Engineer: What is the target, and where does the binder sit?

Analyst: It is a methylated-DNA--protein-cysteine methyltransferase from Opitutaceae, possibly just one domain of the protein. The binder, a nanobody, covers a helix near the target's C-terminus, the tail beyond it and neighbouring surface. Every structure and binding effect here is a computational prediction, and none is measured.

Engineer: These are the sequences, each numbered consecutively rather than by an antibody scheme.

Target: MNTYFCATLSTPCGPFSLCVDATGALVATAFGDTTALHGRLKSCQRLDDNSSVGATEGATSYHLIGDKCRVAPWVEEVRAYFAEERRDFDLPLAAIGSAFQQRVWSALRSIPFGETRSYGDLARALGTAPRAVGRANATNPICLIVPCHRVIGADGSLTGFAFGENIKRQLLEHERSVAMAPARTLAATG

Starting nanobody: QVQLVESGGGLVQAGASLRLSCAASGSSVSGLFPYFGWYRQAPGKQRELVAAIRSALSITNYADSVKGRFTISRDRAKNMVYLQMNSLKPEDTAVYYCNFWLATLTRVEDSWGQGTQVTVSS

Predicted structure:
């Protein structure tokens, strides 16, 4: 039984929920309330691919407890991201996944704020196929912080984001606007 | 295309207040992440940023010369942007322009109003 601590904050893209483990490391995020967070946790942390006969309800069970204090450092980093005060995230992550998923998620974190890469670009860098990158991108448990929204189709398509193309577009437009609008930020940097 | 119409300029004495209004129209005006700004240009000088607001976050930035005297605000329901100018000084004399700025995935939208004159006499 894993115990996770969660909180929800308002963002320009709607409610955003996060959970951390007992050490304060970020385990999962979702655009939405705690219902969306539960859905993400179950989707991204499915039981291994052994027979469904061997799988039990609760084999990867968790208990989700609301605790704003434990999550507050992450809430502040997300607030600062949308407030144009922060472009990256510095606090520890505890994403659960295969060695290959971890390699893809690490490569996502190397994509700079305001930039994008194609699935093919990442596949070439990782020595794998674009379909495999796409699957790992779609199973990213920590959206926004591990920037799966920064990966797009070679034709510019926005498919493959777990929370829909509208939120993906909003995140990309936020980042591009911040990166490209230096005249707007002169007083803010002072 | 976003269109912007400024109003509220005029001639006032030093120390007075004035409120500028900018009516915005266009499909991208109601988005979450556009920047709205007020800029000014005095004769013989370059256009300079006075104040900016990011619509959905109410994040504001001000030129040092106007901090504490000017306030930018937005009425999203009416698609209006305001600049409240208090304790006006002769050096605030300029044409004031409303600006809309948004980087979409494919292009930059950078729209300007025609400007409204503010003159502050001593």
């Amino acid at each position: 039984m894993n115990t996770y601590f969660c909180a929800t904050l308002s963002t320009p893209c709607g409610p955003f929920s996060l959970c951390v483990d007992a050490t304060g490391a970020l385990v999962a995020t979702a655009f939405g309330d705690t219902t969306a967070l539960h859905g993400r946790l179950k989707s991204c942390q499915r039981l291994d691919d052994n027979s469904s006969v061997g799988a039990t309800e609760g084999a990867t069970s968790y208990h989700l407890i609301g605790d704003k204090c434990r999550v507050a450092p992450w809430v502040e980093e997300v607030r600062a991201y949308f407030a144009e005060e922060r472009r990256d995230f510095d606090l520890p992550l505890a994403a659960i996944g295969s060695a290959f998923q971890q390699r893809v998620w690490s490569a996502l974190r190397s994509i700079p704020f305001g930039e994008t890469r194609s699935y093919g670009d990442l596949a070439r860098a990782l020595g794998t196929a674009p379909r495999a990158v796409g699957r790992a991108n779609a199973t990213n448990p920590i959206c926004l912080i591990v920037p799966c929204h920064r990966v797009i189709g070679a034709d510019g398509s926005l498919t493959g984001f777990a929370f829909g193309e509208n939120i993906k577009r909003q995140l990309l437009e936020h980042e591009r606007s911040v990166a490209m609008a230096p005249a707007r930020t002169l007083a803010a940097t002072g | 295309q976003v269109q912007l119409v400024e109003s509220g300029g005029g001639l006032v004495q030093a120390g007075a207040s004035l409120r500028l209004s900018c009516a915005a129209s266009g499909s991208s005006v109601s988005g979450l992440f556009p920047y709205f700004g007020w800029y000014r240009q005095a004769p013989g000088k370059q256009r300079e940023l006075v104040a900016a607001i990011r619509s959905a976050l109410s994040i504001t930035n001000y030129a040092d010369s106007v901090k504490g005297r000017f306030t930018i605000s937005r009425d999203r329901a009416k698609n209006m942007v305001y600049l409240q100018m208090n304790s006006l000084k002769p050096e605030d004399t300029a044409v004031y322009y409303c600006n809309f700025w948004l980087a979409t995935l494919t292009r930059v939208e950078d729209s300007w109003g025609q400007g409204t004159q503010v003159t502050v006499s001593s």

All swaps are in the nanobody. With isoleucine 59 to phenylalanine, is it expected to keep, gain or lose binding?

Analyst: Likely to lose binding. Ile59, in CDR2, rests against the target's Ala83. The ring meets target Glu84 and Leu186 instead, and the nanobody's Leu49 loses target Arg184. The extra bulk may fit poorly here.

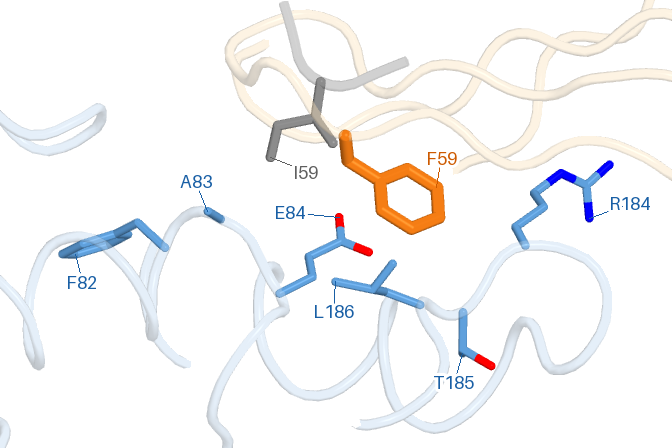
Isoleucine 59 to phenylalanine near target Ala83, Glu84 and Leu186, with the old side chain gray, the new one orange and target residues blue. The close-ups each come from a single predicted structure, whose polar contacts are dashed; the discussion ignores those that don't recur across predictions.

Engineer: Is binding better after tyrosine 35 to valine and asparagine 99 to serine, or not?

Analyst: It is predicted to be far worse, and no reliable complex emerges. In the baseline, our best design so far, CDR1's Tyr35 hydrogen-bonds to target Glu84 and CDR3's Asn99 to target Arg184. Valine cannot make the first bond and serine may be too short for the second. Either loss could matter.

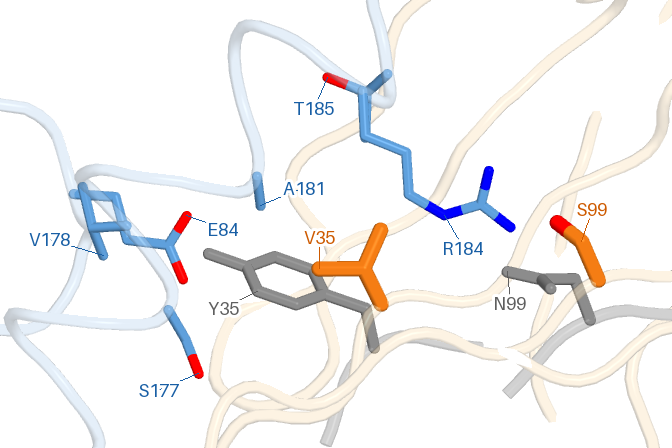
Tyrosine 35 to valine and asparagine 99 to serine, with target Glu84, Ser177 and Arg184.

Engineer: Characterise the effect of phenylalanine 33 to histidine with asparagine 61 to tyrosine.

Analyst: Strongly unfavourable in the prediction, leaving the binding arrangement uncertain. Phe33 in CDR1 nestles among target Pro12, Gln170 and His174, while Asn61 in CDR2 hydrogen-bonds to the backbone of target Arg184. One swap makes a greasy ring polar and the other crowds in a large ring, so their effects cannot be separated.

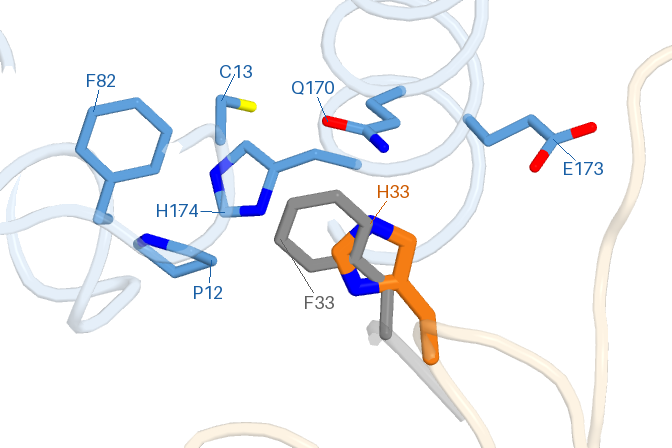
Phenylalanine 33 to histidine, with target Pro12, Gln170 and His174.

Engineer: Is glycine 31 to arginine, with arginine 107 to threonine, worth pursuing?

Analyst: Yes, it is predicted to bind far better, and both swaps enter the baseline. Gly31 in CDR1 has no lasting contact, whereas arginine forms a salt bridge with target Glu173. In CDR3, Thr107 gives up the backbone hydrogen bond that Arg107 makes to target Arg176. The new charge pair is a plausible cause, though removing a positive charge near Arg176 could also help.

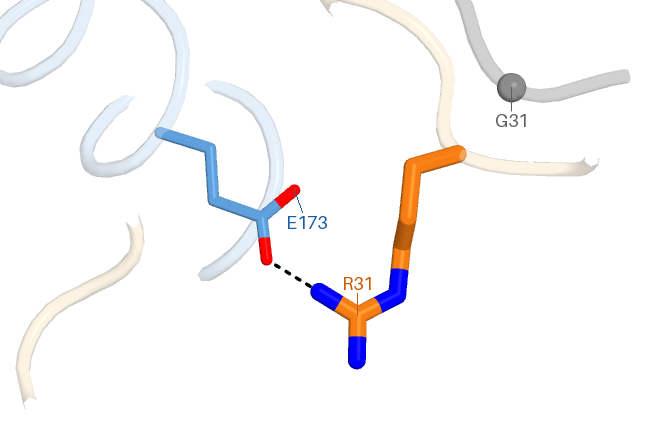
Glycine 31 to arginine, with target Glu173.

Engineer: My colleague thinks leucine 57 to alanine with serine 58 to alanine binds more poorly than the baseline. Is that true?

Analyst: No, predicted binding is comparable, and the baseline stays. In CDR2, Leu57 lies against target Pro12 and Phe82, which alanine only grazes. Position 58 makes no consistent contact either way. The leucine's packing appears dispensable.

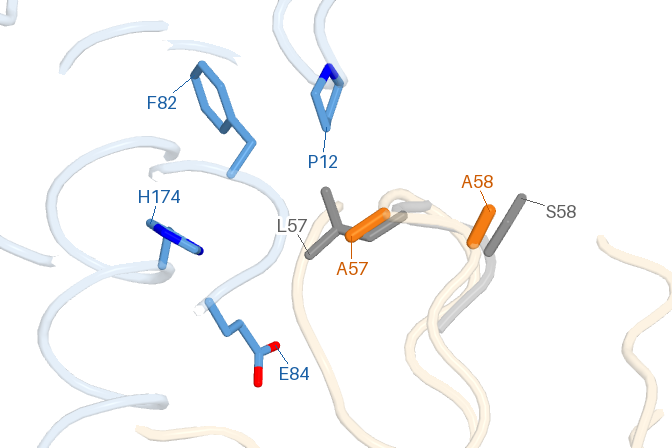
Leucine 57 and serine 58 to alanine, with target Pro12 and Phe82.

Engineer: Should leucine 57 to phenylalanine with threonine 60 to isoleucine keep, gain or lose binding?

Analyst: Likely to lose it. Phe57 touches the same target residues, Pro12 and Phe82, while position 60 in CDR2 stays out of contact. Target Arg184 trades the nanobody's Leu49 for its Trp112. These contacts do not clearly explain the decline.

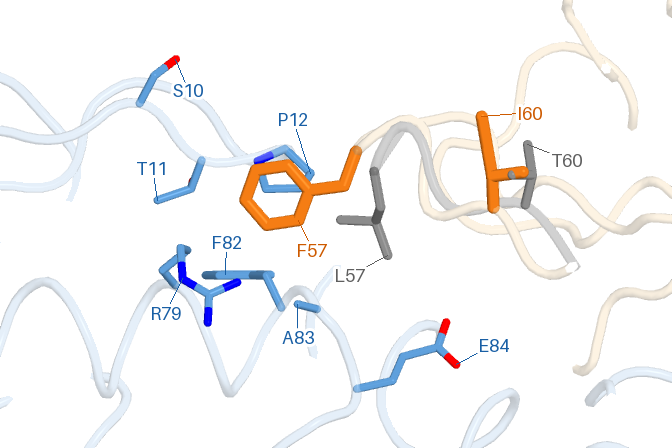
Leucine 57 to phenylalanine and threonine 60 to isoleucine, with target Pro12, Phe82 and Ala83.

Engineer: Is binding better after tryptophan 101 to glutamate?

Analyst: No, it is computed to be far worse, with no dependable placement on the target. Trp101 in CDR3 spreads across target Ser177, Met180, Ala181 and Pro182. Glutamate probably fails because it puts a smaller, charged group on that largely nonpolar surface.

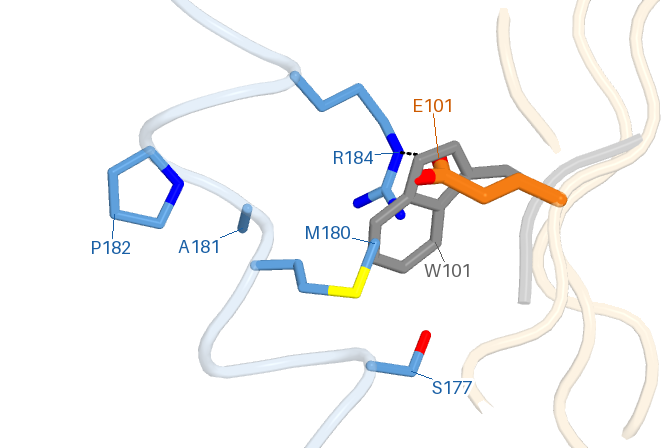
Tryptophan 101 to glutamate, with target Ser177, Met180, Ala181 and Pro182.

Engineer: What is the effect of leucine 57 to tyrosine with aspartate 110 to threonine?

Analyst: Unfavourable: predicted binding suffers. Tyr57 adds target Ala83 to the leucine's contacts, and position 110 in CDR3 has no stable partner before or after. However, the nanobody's Tyr39 and Leu49 both lose target Arg184. A ring at 57 may shift the fit, although both rounds testing one include a second swap.

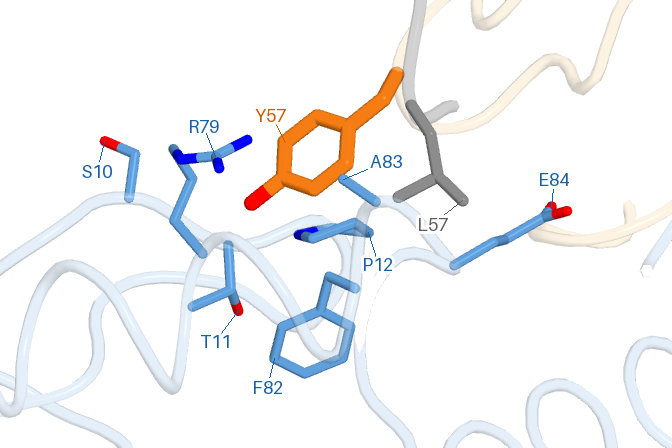
Leucine 57 to tyrosine, with target Pro12, Phe82 and Ala83.

Engineer: Is leucine 102 to threonine with alanine 103 to glutamine worth pursuing?

Analyst: No, modelled binding is far worse and the complex becomes uncertain. Within CDR3, Leu102 only brushes the target, but Ala103 sits against target Arg176, Ser177 and Met180, with a backbone hydrogen bond to Ser177. Glutamine may not fit so close to the helix, or threonine may reshape the loop.

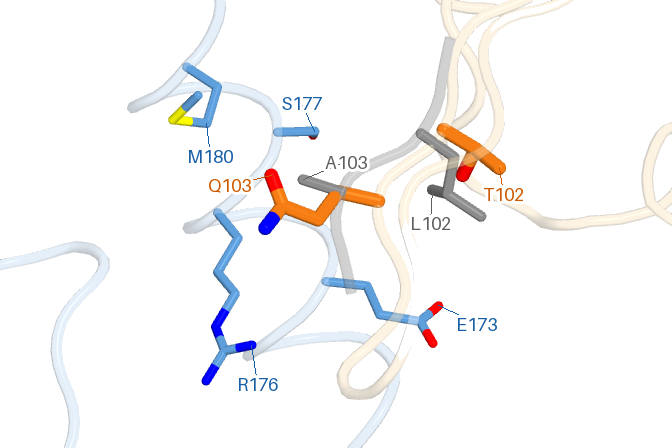
Leucine 102 to threonine and alanine 103 to glutamine, with target Arg176, Ser177 and Met180.

Engineer: My colleague expects threonine 104 to tyrosine to weaken binding. Do you agree?

Analyst: No, it is predicted to bind more strongly and becomes the baseline. Thr104 in CDR3 touches target Glu173 and hydrogen-bonds through its backbone to target Arg176. Tyrosine loses that bond but lies along target Arg169, Leu172 and Glu173. Covering the leucine and the carbon stretches of those charged side chains probably outweighs the loss.

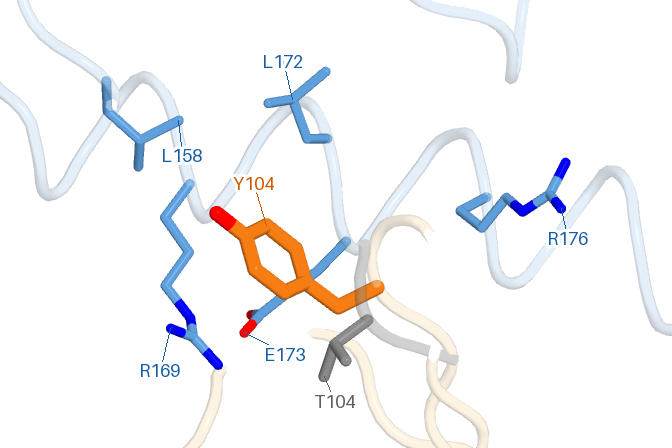
Threonine 104 to tyrosine, with target Arg169, Leu172, Glu173 and Arg176.

Engineer: Do tyrosine 35 to serine and isoleucine 59 to valine keep, gain or lose binding?

Analyst: They are likely to lose it. Ser35 has no sustained contact, so the hydrogen bond to target Glu84 goes. Val59 keeps target Ala83 but misses Leu186, which Ile59 reaches in this baseline. Serine's short reach may be the main problem, but it is not tested alone.

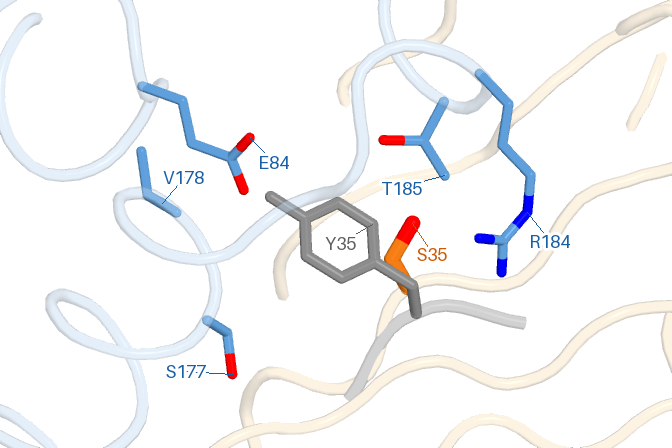
Tyrosine 35 to serine, with target Glu84, Ser177 and Arg184.

Engineer: Is binding better after phenylalanine 33 to tyrosine and valine 108 to serine, or not?

Analyst: Far worse, by prediction, with no convincing bound arrangement. Phe33 is now surrounded by target Pro12, Cys13, Phe82, Gln170 and His174, where an added hydroxyl may be unwelcome. Serine also removes CDR3's hydrophobic contact between Val108 and target Met180, so the cause is unresolved.

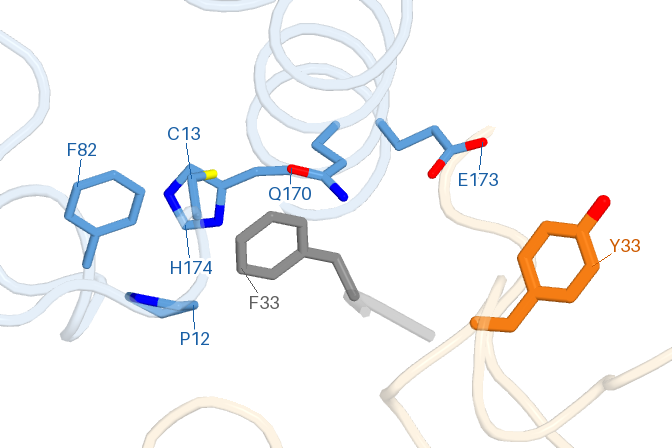
Phenylalanine 33 to tyrosine, laid onto the baseline's pose, with target Pro12, Cys13, Phe82 and His174.

Engineer: Characterise the effect of tyrosine 35 to phenylalanine.

Analyst: Strongly unfavourable for predicted binding. Without the hydroxyl, the ring loses its hydrogen bond to target Glu84 and its packing against Glu84 and Ser177, touching target Arg184 and Thr185 instead. This single swap suggests that a polar link to Glu84 matters more than the ring.

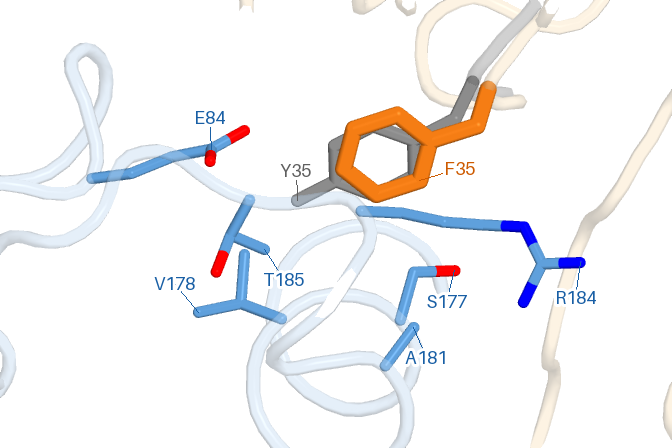
Tyrosine 35 to phenylalanine, with target Glu84, Arg184 and Thr185.

Engineer: Is tyrosine 35 to arginine with tryptophan 101 to glycine worth pursuing?

Analyst: No, it is expected to bind far worse, and no trustworthy complex forms. Glycine removes the side chain covering target Met180, Ala181 and Arg184. Given the earlier result at 101, that could be enough, so this round says little about arginine as a partner for target Glu84.

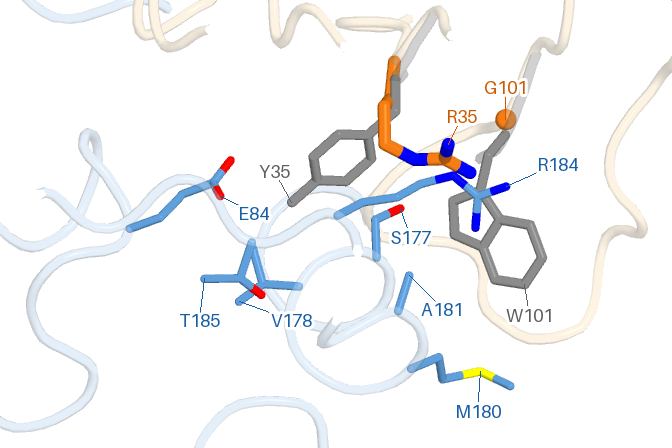
Tyrosine 35 to arginine and tryptophan 101 to glycine, laid onto the baseline's pose, with target Glu84, Met180 and Ala181.

Engineer: Is my colleague correct that leucine 32 to histidine with tyrosine 35 to glutamine binds more poorly?

Analyst: Yes, far more poorly in the prediction. Leu32 in CDR1 packs against target Pro12, Cys13 and Gln170, whereas histidine hydrogen-bonds to Gln170 and the Pro12 backbone. Gln35, though polar, finds no lasting partner. The new bonds apparently cannot offset losing the link to target Glu84, though histidine may carry its own cost.

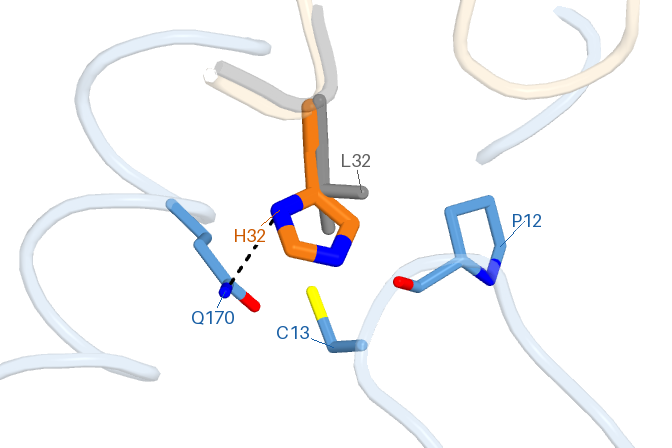
Leucine 32 to histidine, with target Pro12, Cys13 and Gln170.

Engineer: Would leucine 32 to threonine with tyrosine 35 to arginine keep, gain or lose binding?

Analyst: Likely to gain binding, and both swaps join the baseline. Thr32 gives up target Cys13, keeps Pro12 and adds a hydrogen bond to Gln170. Arg35 replaces tyrosine's hydrogen bond with a salt bridge to target Glu84 and touches target Thr185. Its length and charge seem suited to that acid, though neither swap can take sole credit. The result also points to Gly101 as the likelier problem in the earlier Arg35 round.

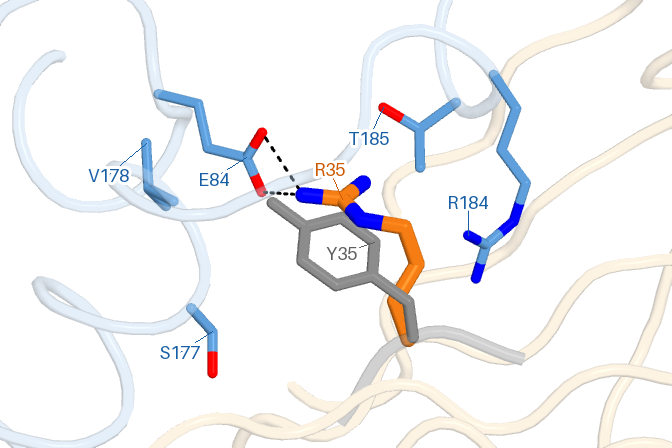
Tyrosine 35 to arginine, with target Glu84 and Thr185.

Engineer: Is binding better after alanine 56 to tryptophan and tryptophan 101 to tyrosine?

Analyst: No, it is predicted to be far worse. In CDR2, Trp56 touches target Pro12 just as alanine does. Tyr101 meets only target Arg184, losing tryptophan's packing on Met180, Ala181 and Pro182 and its hydrogen bond to the Ser177 backbone. Even another aromatic seems a poor substitute, although Trp56 may contribute.

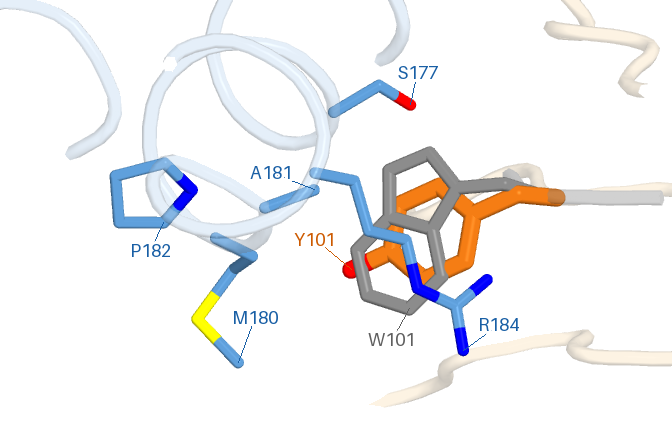
Tryptophan 101 to tyrosine, with target Ser177, Met180, Pro182 and Arg184.

Engineer: Which design is best overall?

Analyst: The one carrying Arg31, Thr32, Arg35, Tyr104 and Thr107. It is predicted to bind far better than the start, with a confidently modelled interface.

Final nanobody: QVQLVESGGGLVQAGASLRLSCAASGSSVSRTFPRFGWYRQAPGKQRELVAAIRSALSITNYADSVKGRFTISRDRAKNMVYLQMNSLKPEDTAVYYCNFWLAYLTTVEDSWGQGTQVTVSS

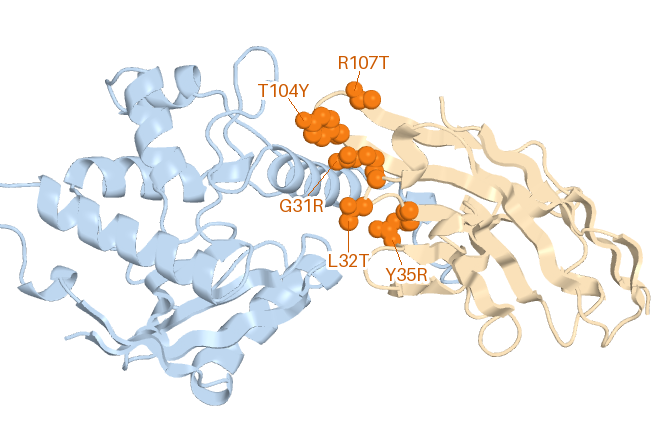
The whole final complex, with the target pale blue, the binder pale orange and side chains that differ from the start as orange spheres.

Engineer: So what does this target want from a binder?

Analyst: The predictions favour long, positive side chains at nanobody positions 31 and 35, pairing with target Glu173 and Glu84, although Arg31 also lies near the like charge of target Arg169. They favour tryptophan at 101 over target Met180, Ala181 and Pro182, and tyrosine at 104 along the helix.

With less certainty, since these come from paired swaps, they favour threonine at 32 beside target Gln170, phenylalanine at 33 beside target Pro12 and Phe82, and alanine at 103. The nanobody's Arg54 and Asn99 supply polar links to target Glu84 and Arg184 in the best model.

The changes to avoid are replacing Trp101, leaving position 35 unable to bond with target Glu84, adding a ring at 59 and, more tentatively, adding a ring at 57 or polarity at 33.